Client: The target is an OmpA-like domain-containing protein from Betaproteobacteria: MLAAAPFRPHSTTWRAALRRTALAGCMAALPLAALAADPPVDLGEKVPEAQAINEGLFPEDACKELEQAGYKCMGFKPAVRFSLPTATFKLGSAELPDLLRAQLDRFAEVLRGKRGSGRVVRIEGHADATGSEDVNLPLSQKRAEAVKEYLVKNGADPGMLQAVGMGSKALKVTKDPAAAENRRVEIGRQQAP

The starting design is a 63-residue minibinder: MEMTLYKDGNLIARVFQEPGAEKLTLEVYDPETREFDFIGTFDSLSDAVDALAEYLAREAAAQ

The predicted pose of the binder on its target:
């Protein structure tokens, strides 16, 4: 197929679209939940390229050299969150499995290049809903901290990393609270308060 | 997803992904025709931006 087809933004202005929408809470009330509901990128068992992590965590850096040459880039996607499964943690352990370490090596490669930038990356530990929150919160915190410690050991700026245990407060698979998919580490840019 | 590039307030180029597409499309704006010229498709934003920078450097050298 010829690739000459031009992209065309709709001719519809935002003002015209707002006038035609009769949603409760008006046009300006489009739910932030839709933006906050963007699902994390699930890495599964993949070890991603460092470039994909860099673009996901620091999309604004893609145009750095062009901006230095006098261009302005606009319309960047928001940074994404990555989901790293932790099903291979031994029961009750915060010792990092080999696959998770391999994935984290690529994160560390990216983060080494961002030292001193003042940007913050949040590391969330998540548990499934088996067991009590009295167990799940401390364990998820220890796992998040183990991830942070590993990244720092491999050159990441500790001032850029926040490790937070979520226990089972934010299940990925809500219909099956015990599902293994709920046991994960999520890594993403800290959202503005 | 769409990134647009400007210089001195003038539209220069865009990088976007059509719904359902796996790759990003890079197009450069021609102000005389008021159309976008297709440059290429890319697996990543960084690759598209690198290609754009190379394209702009070639255009400047040809002036």
């Amino acid at each position: 197929m010829l690739a000459a087809a031009p992209f065309r933004p709709h001719s519809t202005t935002w003002r015209a679209a707002l006038r035609r929408t009769a949603l409760a809470g008006c046009m300006a009330a489009l739910p932030l939940a839709a933006l906050a509901a963007d699902p994390p990128v699930d890495l599964g068992e993949k070890v991603p390229e460092a470039q994909a992590i860099n673009e996901g965590l620091f999309p604004e850096d893609a145009c750095k050299e062009l901006e230095q040459a006098g261009y302005k880039c606009m319309g960047f996607k928001p940074a994404v969150r990555f989901s790293l499964p932790t099903a291979t943690f031994k029961l009750g352990s915060a010792e990092l499995p080999d696959l998770l370490r391999a994935q984290l090596d690529r994160f560390a490669e990216v983060l080494r290049g961002k030292r001193g930038s003042g940007r913050v990356v949040r590391i969330e530990g998540h548990a499934d809903a088996t067991g009590s929150e009295d167990v799940n919160l401390p364990l998820s915190q220890k796992r998040a901290e183990a991830v942070k410690e590993y990244l720092v050991k491999n050159g990441a700026d500790p001032g850029m990393l926040q490790a937070v245990g979520m226990g089972s407060k934010a299940l990925k698979v809500t219909k099956d609270p015990a599902a293994a998919e709920n046991r994960r580490v999520e890594i993403g840019r800290q959202q503005a308060p | 997803m769409e990134m647009t590039l400007y210089k001195d307030g003038n539209l220069i180029a865009r990088v976007f992904q059509e719904p359902g597409a796996e790759k990003l499309t890079l197009e450069v704006y021609d102000p005389e025709t008021r159309e976008f010229d297709f440059i290429g498709t890319f697996d990543s934003l960084s690759d598209a931006v690198d290609a754009l920078a190379e394209y702009l450097a070639r255009e400047a050298a040809a002036q």

How does it sit on the target?

Consultant: All structures and binding effects here are computed predictions, not measurements. The binder's first strand pairs with a target strand, with backbone hydrogen bonds from Thr4 to target Met74 and from Tyr6 to target Lys72. Binder Met3 and Leu5 pack against target Cys73, while binder Leu5, Lys7, Ile12 and Leu56 gather around target Tyr71. At the start of the binder's helix, Leu45 and Ser46 hydrogen-bond to target Glu55.

Client: In the first trial, do F36L, S46T and A53L make a stronger or a weaker candidate?

Consultant: Neither; it is predicted to be equivalent. Binder Thr46 keeps serine's hydrogen bonds to target Glu55. Binder Leu53 rests on target Glu65 and Leu66, where alanine only grazed Leu66, and binder Leu36 brushes the target. The binder shifts, but the added contact brings no net gain, so the start remains the working design.

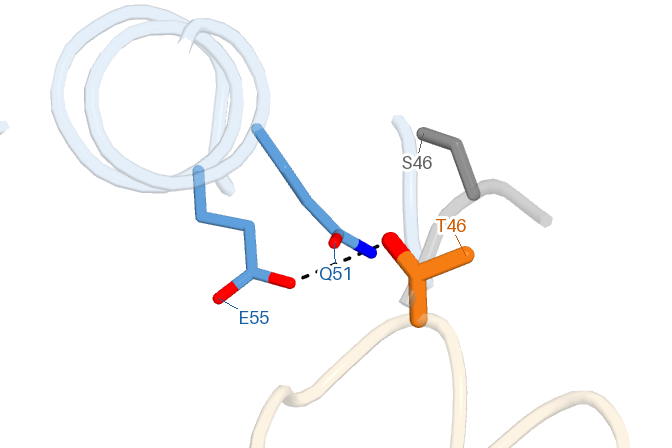
S46T near target Gln51 and Glu55, with the old side chain gray, the new one orange and target residues blue. Only one of the repeated predictions is pictured each time, with dashes for its possible hydrogen bonds; the text follows the consensus of the predictions, so the two can differ.

Client: Should I expect T4D, R14Y and L56F to boost binding?

Consultant: No, expect a decline, with no reliable bound structure. Binder Thr4 pairs with target Met74, binder Leu56 lies against target Tyr71, and binder Arg14 has no lasting contact. A charge beside methionine or a bulky ring beside tyrosine may fit poorly. The working design stays.

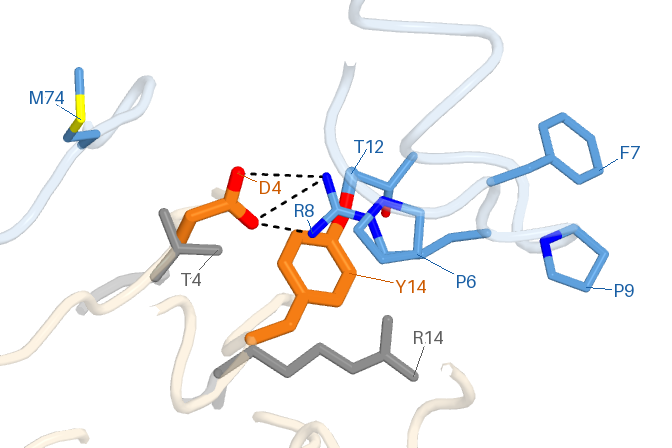
T4D and R14Y with target Phe7, Arg8, Pro9 and Met74.

Client: Is the variant with E27D, T41R and S46T predicted to be the better binder?

Consultant: Yes, predicted better, and it becomes the working design. Binder Thr46 keeps the hydrogen bonds to target Glu55 and now packs against it, plausibly through its extra methyl group. Binder Ala53 settles onto target Leu66, while positions 27 and 41 make no steady contact. S46T also appeared in the neutral first trial, so it cannot take sole credit.

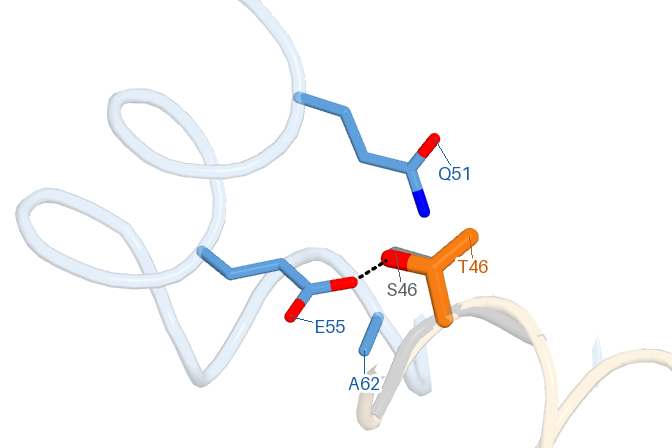
S46T near target Gln51, Glu55 and Ala62, with the old binder overlaid on the new pose.

Client: How does a variant with E2A, L5V, E18A and D37Y fare against the working design?

Consultant: It is predicted to fare far worse, with no dependable placement, and is dropped. E2A removes a salt bridge to target Lys77. L5V shortens a side chain touching target Leu66, Tyr71 and Cys73, and D37Y alters a contact with target Leu18. Binder Glu18 has no steady partner. These effects cannot be separated.

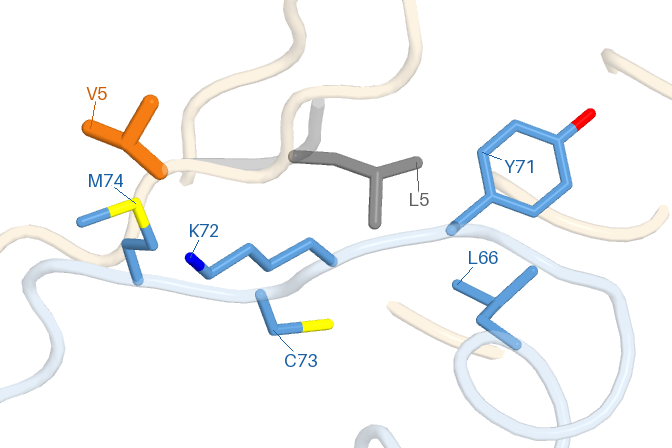
L5V overlaid on the earlier pose, near target Leu66, Tyr71 and Cys73.

Client: True or false: E2Y, M3A, F16K and F38V strengthen binding.

Consultant: False; predicted binding is much weaker, with no credible complex. Binder Glu2 again gives up its charge, alanine probably cannot replace binder Met3 against target Cys63 and Cys73, and valine shrinks binder Phe38, which meets target Leu18. Binder Phe16 makes no regular contact, but could support the fold. Nothing carries forward.

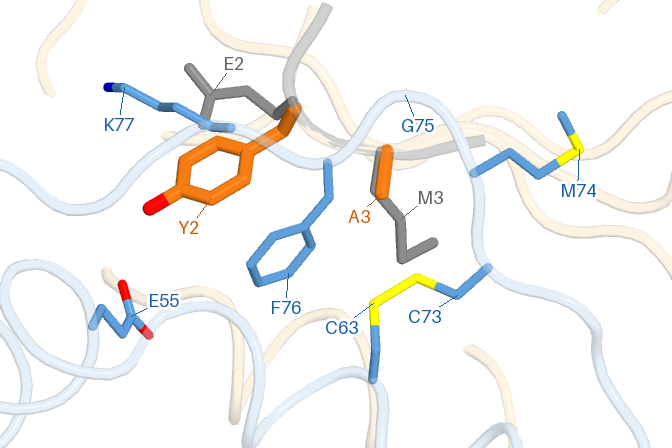
M3A and E2Y with target Cys63, Cys73, Phe76 and Lys77.

Client: Would E2H, T4I and R14V give a stronger or a weaker candidate?

Consultant: Stronger, the predictions suggest, and this is the new working design. Binder Ile4 keeps the backbone bond to target Met74 and adds side-chain packing there, while binder Val14 reaches target Leu23. Both are nonpolar, branched residues that suit strands. Binder His2 still leans on target Lys77 without the salt bridge, so that bridge seems dispensable. The binder shifts, and its Ser44 loses a hydrogen bond to target Gln51.

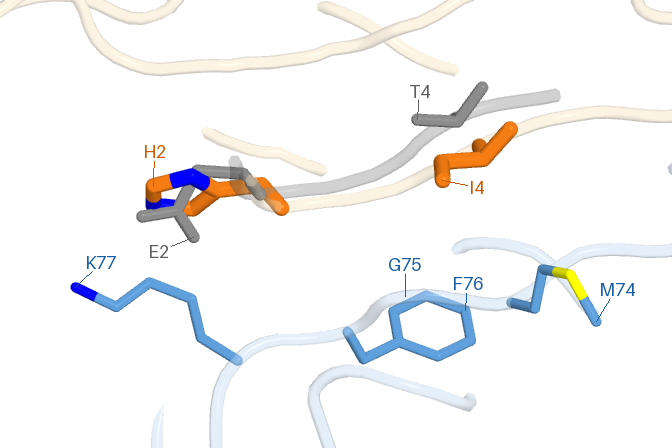
E2H and T4I beside target Met74, Phe76 and Lys77.

Client: Should I expect a boost from L5M, F16P and D37S?

Consultant: No, expect a steep decline; no convincing complex forms, and the working design stands. Proline at binder position 16 removes a backbone hydrogen-bond donor and may disrupt the second strand. D37S forfeits a salt bridge that binder Asp37 now makes with target Arg8, and flexible methionine may fit less snugly than binder Leu5.

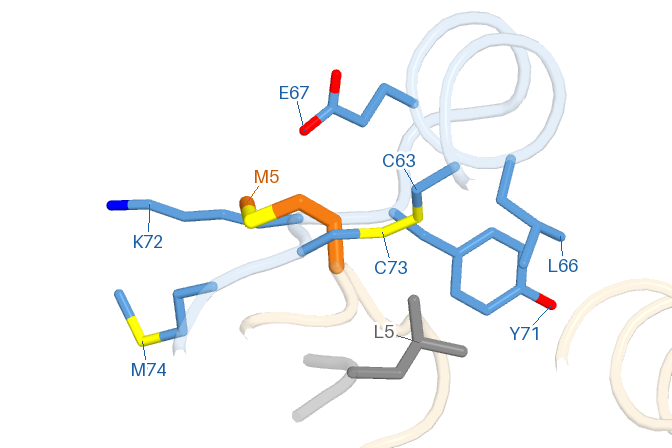
L5M overlaid on the earlier pose, near target Leu66, Tyr71 and Cys73.

Client: Are K7F, T33Y and F36E predicted to make a better binder?

Consultant: No, predicted far worse, without a trustworthy placement. Binder Lys7 lies along target Tyr71, where a rigid ring may not fit. F36E puts a charge where binder Phe36 now touches the nonpolar target Leu23. Binder Thr33 has no stable contact. All are discarded.

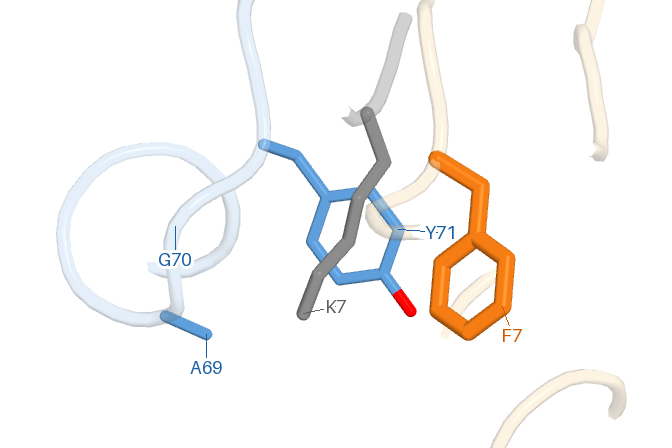
K7F overlaid on the earlier pose, near target Ala69, Gly70 and Tyr71.

Client: How does the variant carrying R41A, L52P and Q63K fare?

Consultant: Much worse in the predictions, which find no settled complex, so it is set aside. Of the replaced binder residues, only Leu52 steadily touches the target, at Leu66. Proline there probably distorts the helix as well as shrinking that contact, making it the leading suspect.

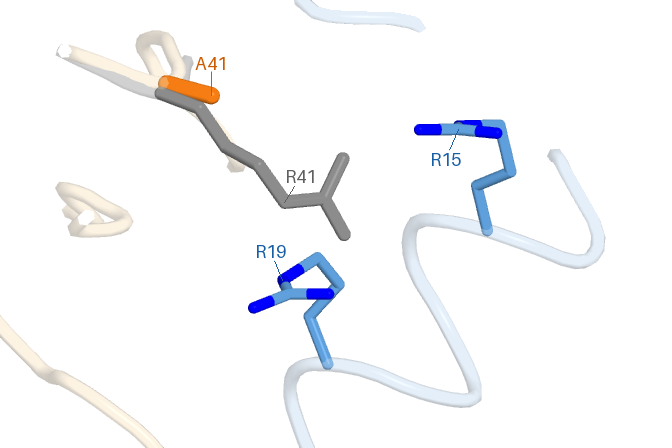
R41A overlaid on the earlier pose, near target Arg15 and Arg19.

Client: True or false: M1Q, E35A and I39W strengthen binding.

Consultant: False; binding is expected to weaken sharply, with no reliable arrangement. Binder Met1 only skims target Met27, Gly75 and Lys77, and binder Glu35 and Ile39 have no consistent partners, so the contacts do not explain this. The working design is unchanged.

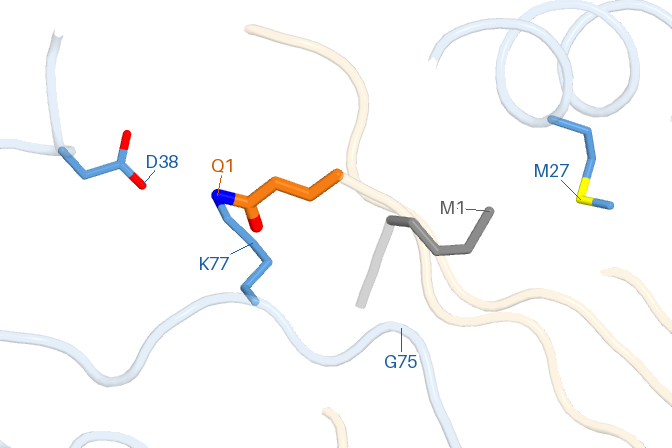
M1Q overlaid on the earlier pose, near target Met27, Gly75 and Lys77.

Client: Is a variant with L5P, F36M and D37Y a stronger or a weaker candidate?

Consultant: Far weaker, it seems, since the prediction cannot place it firmly. Proline at binder position 5 falls between the residues that pair with the target strand and likely bends that stretch. Binder Phe36's contact with target Leu23 changes too, and the salt bridge to target Arg8 is given up. None is kept.

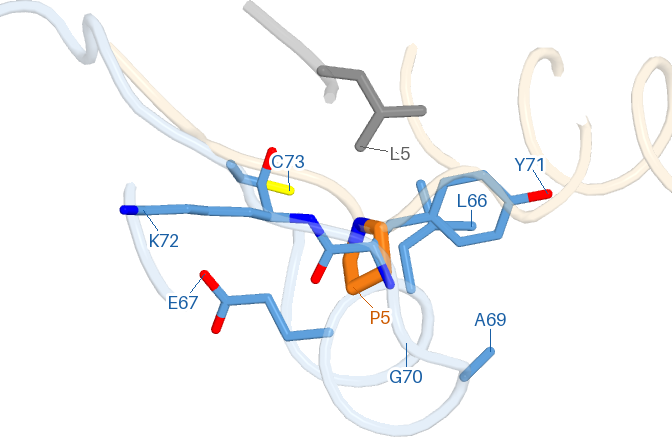
L5P overlaid on the earlier pose, near target Leu66, Tyr71 and Cys73.

Client: Should E35R, A53Q and L56Q boost binding?

Consultant: No, expect a large decline and no clear bound structure. Binder Ala53 and Leu56 cover target Leu66 and Tyr71, and polar glutamines probably suit that greasy patch poorly. Binder Glu35 has no steady contact to lose. The working design holds.

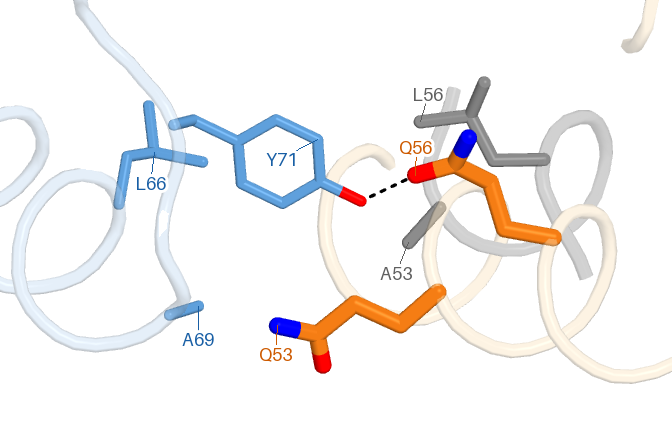
L56Q and A53Q with target Leu66, Ala69 and Tyr71.

Client: Is the variant with L5A, Y6F and T46N predicted to bind better?

Consultant: No, predicted far worse, with no convincing placement, so it is dropped. Alanine at binder position 5 may leave a gap beside target Tyr71 and Cys73. Y6F removes only a hydroxyl from a ring lying on target Met74, while T46N changes the residue whose backbone bonds to target Glu55.

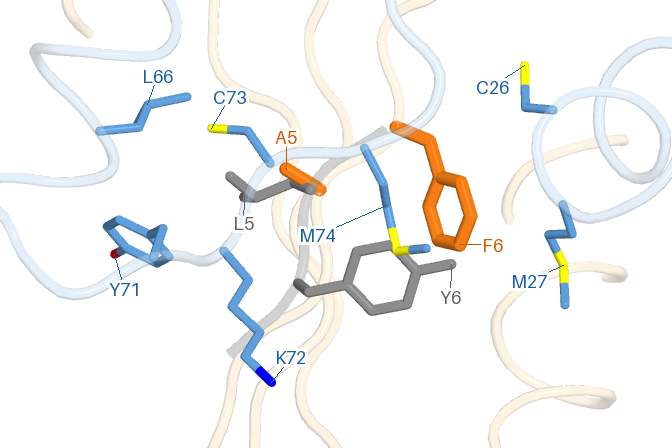
L5A and Y6F with target Leu66, Tyr71, Cys73 and Met74.

Client: How do H2Y, L5W and K7L fare together?

Consultant: They are predicted to fare far worse, yielding no dependable complex, and are left behind. Tryptophan may be too large for binder Leu5's place among target Leu66, Tyr71 and Cys73. The binder's contacts with target Lys77 through His2 and Tyr71 through Lys7 change as well, so the blame is uncertain.

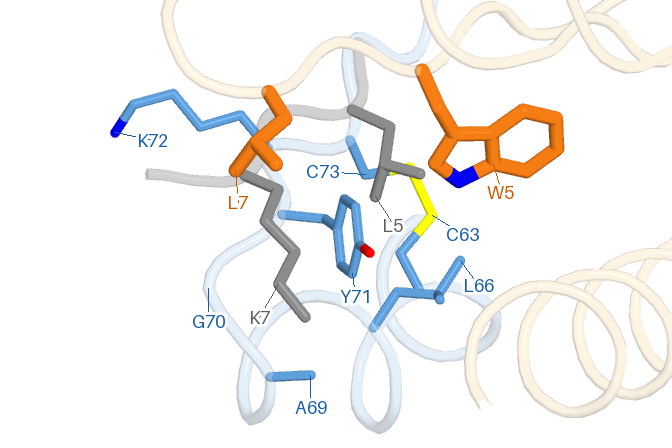
L5W and K7L with target Leu66, Tyr71 and Cys73.

Client: True or false: H2F, F16I and T25L strengthen binding.

Consultant: False; predicted binding gets weaker, so the working design stays. Binder Phe2 rests on target Lys77 as histidine did, and binder positions 16 and 25 still lack steady contacts. The binder shifts, but the contacts offer no clear cause.

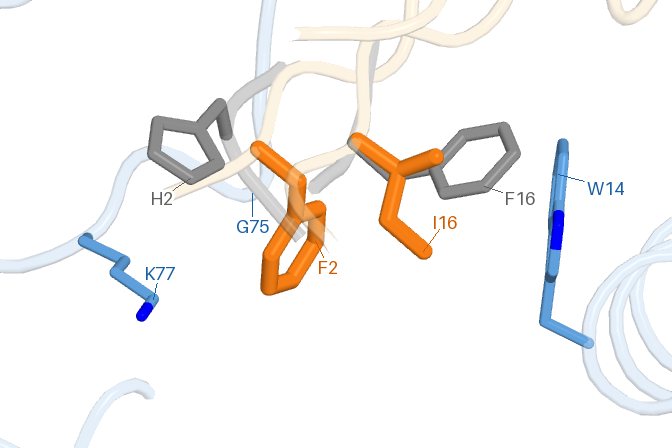
H2F and F16I with target Trp14, Gly75 and Lys77, the old binder overlaid on the new pose.

Client: Would L5V, I12V, V49A and A53L make a stronger or a weaker candidate?

Consultant: Stronger, by the predictions, and it becomes the working design. Binder Val5 keeps target Tyr71 and Cys73 but releases Leu66, and binder Ala49 withdraws somewhat from target Ala62 and Leu66. The larger binder Leu53 covers target Glu65 and Leu66, and binder Val12 sits more fully on Tyr71, though binder Met3 loses target Cys63. L5V and A53L each appeared earlier in sets that brought no gain, so the smaller and larger side chains may complement each other here.

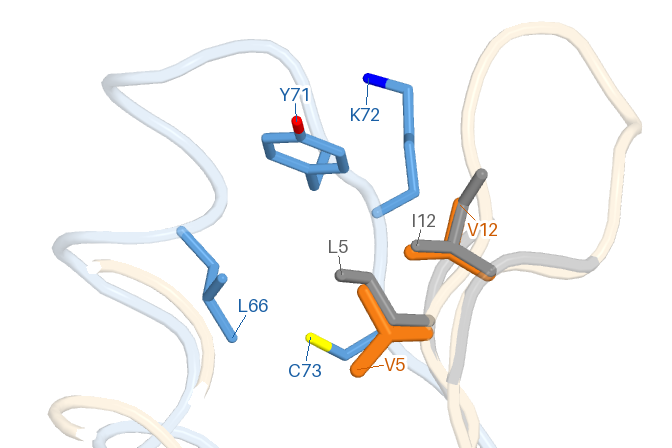
L5V and I12V near target Leu66, Tyr71 and Cys73, with the old binder overlaid on the new pose.

Client: Should I expect M1H, I4N and F16Y to boost binding?

Consultant: No, expect about the same, so the working design stays. The binder shifts, but its His1 touches target Cys26 as methionine did, and position 16 still makes no steady contact. Binder Asn4 keeps the backbone bond to target Met74 while losing the side-chain packing, which suggests that packing is optional.

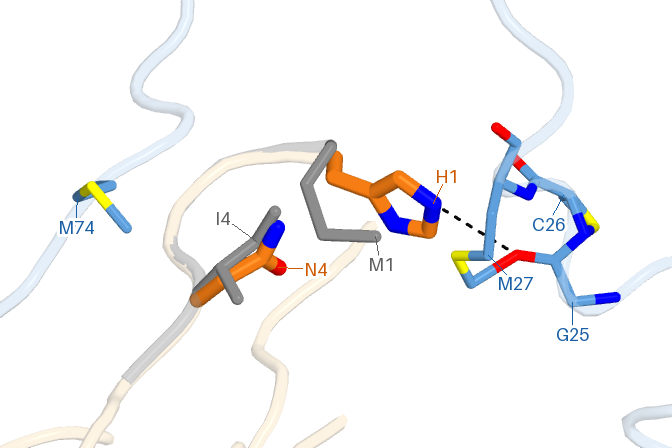
I4N and M1H near target Cys26, Met27 and Met74, with the old binder overlaid on the new pose.

Client: Which design is best overall?

Consultant: The one combining E27D, T41R and S46T, then E2H, T4I and R14V, then L5V, I12V, V49A and A53L. It is predicted to bind far better than the start, with a confidently modelled interface: MHMIVYKDGNLVAVVFQEPGAEKLTLDVYDPETREFDFIGRFDSLTDAADALLEYLAREAAAQ

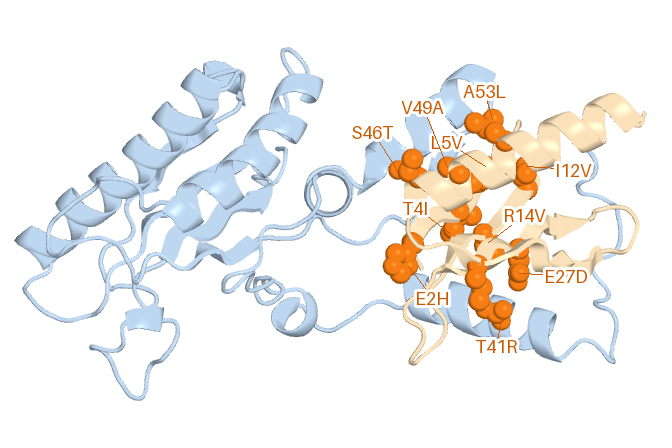
The final complex, with the target pale blue, the binder pale orange and side chains that differ from the start as orange spheres.

Client: What does this target want from a binder?

Consultant: The predictions favor an intact first strand, with the backbones of binder positions 4 and 6 bonded to target Met74 and Lys72. They favor nonpolar side chains around target Leu66, Tyr71, Cys73 and Phe76: methionine at binder position 3, valine or leucine at 5, valine at 12, and leucines at 45, 52, 53 and 56, with a small alanine at 49. Binder Lys7 flanks target Tyr71. At the start of the binder's helix, they favor threonine or serine at 46, whose hydroxyl joins the backbone in bonding to target Glu55.

They disfavor sets that put proline in a strand or helix, glutamine on the nonpolar patch, or a very small or very large residue at binder position 5. Binder Asp50 remains near the like-charged target Glu65, a possible liability left untested. Since every trial changed several residues, these preferences are inferences from combinations.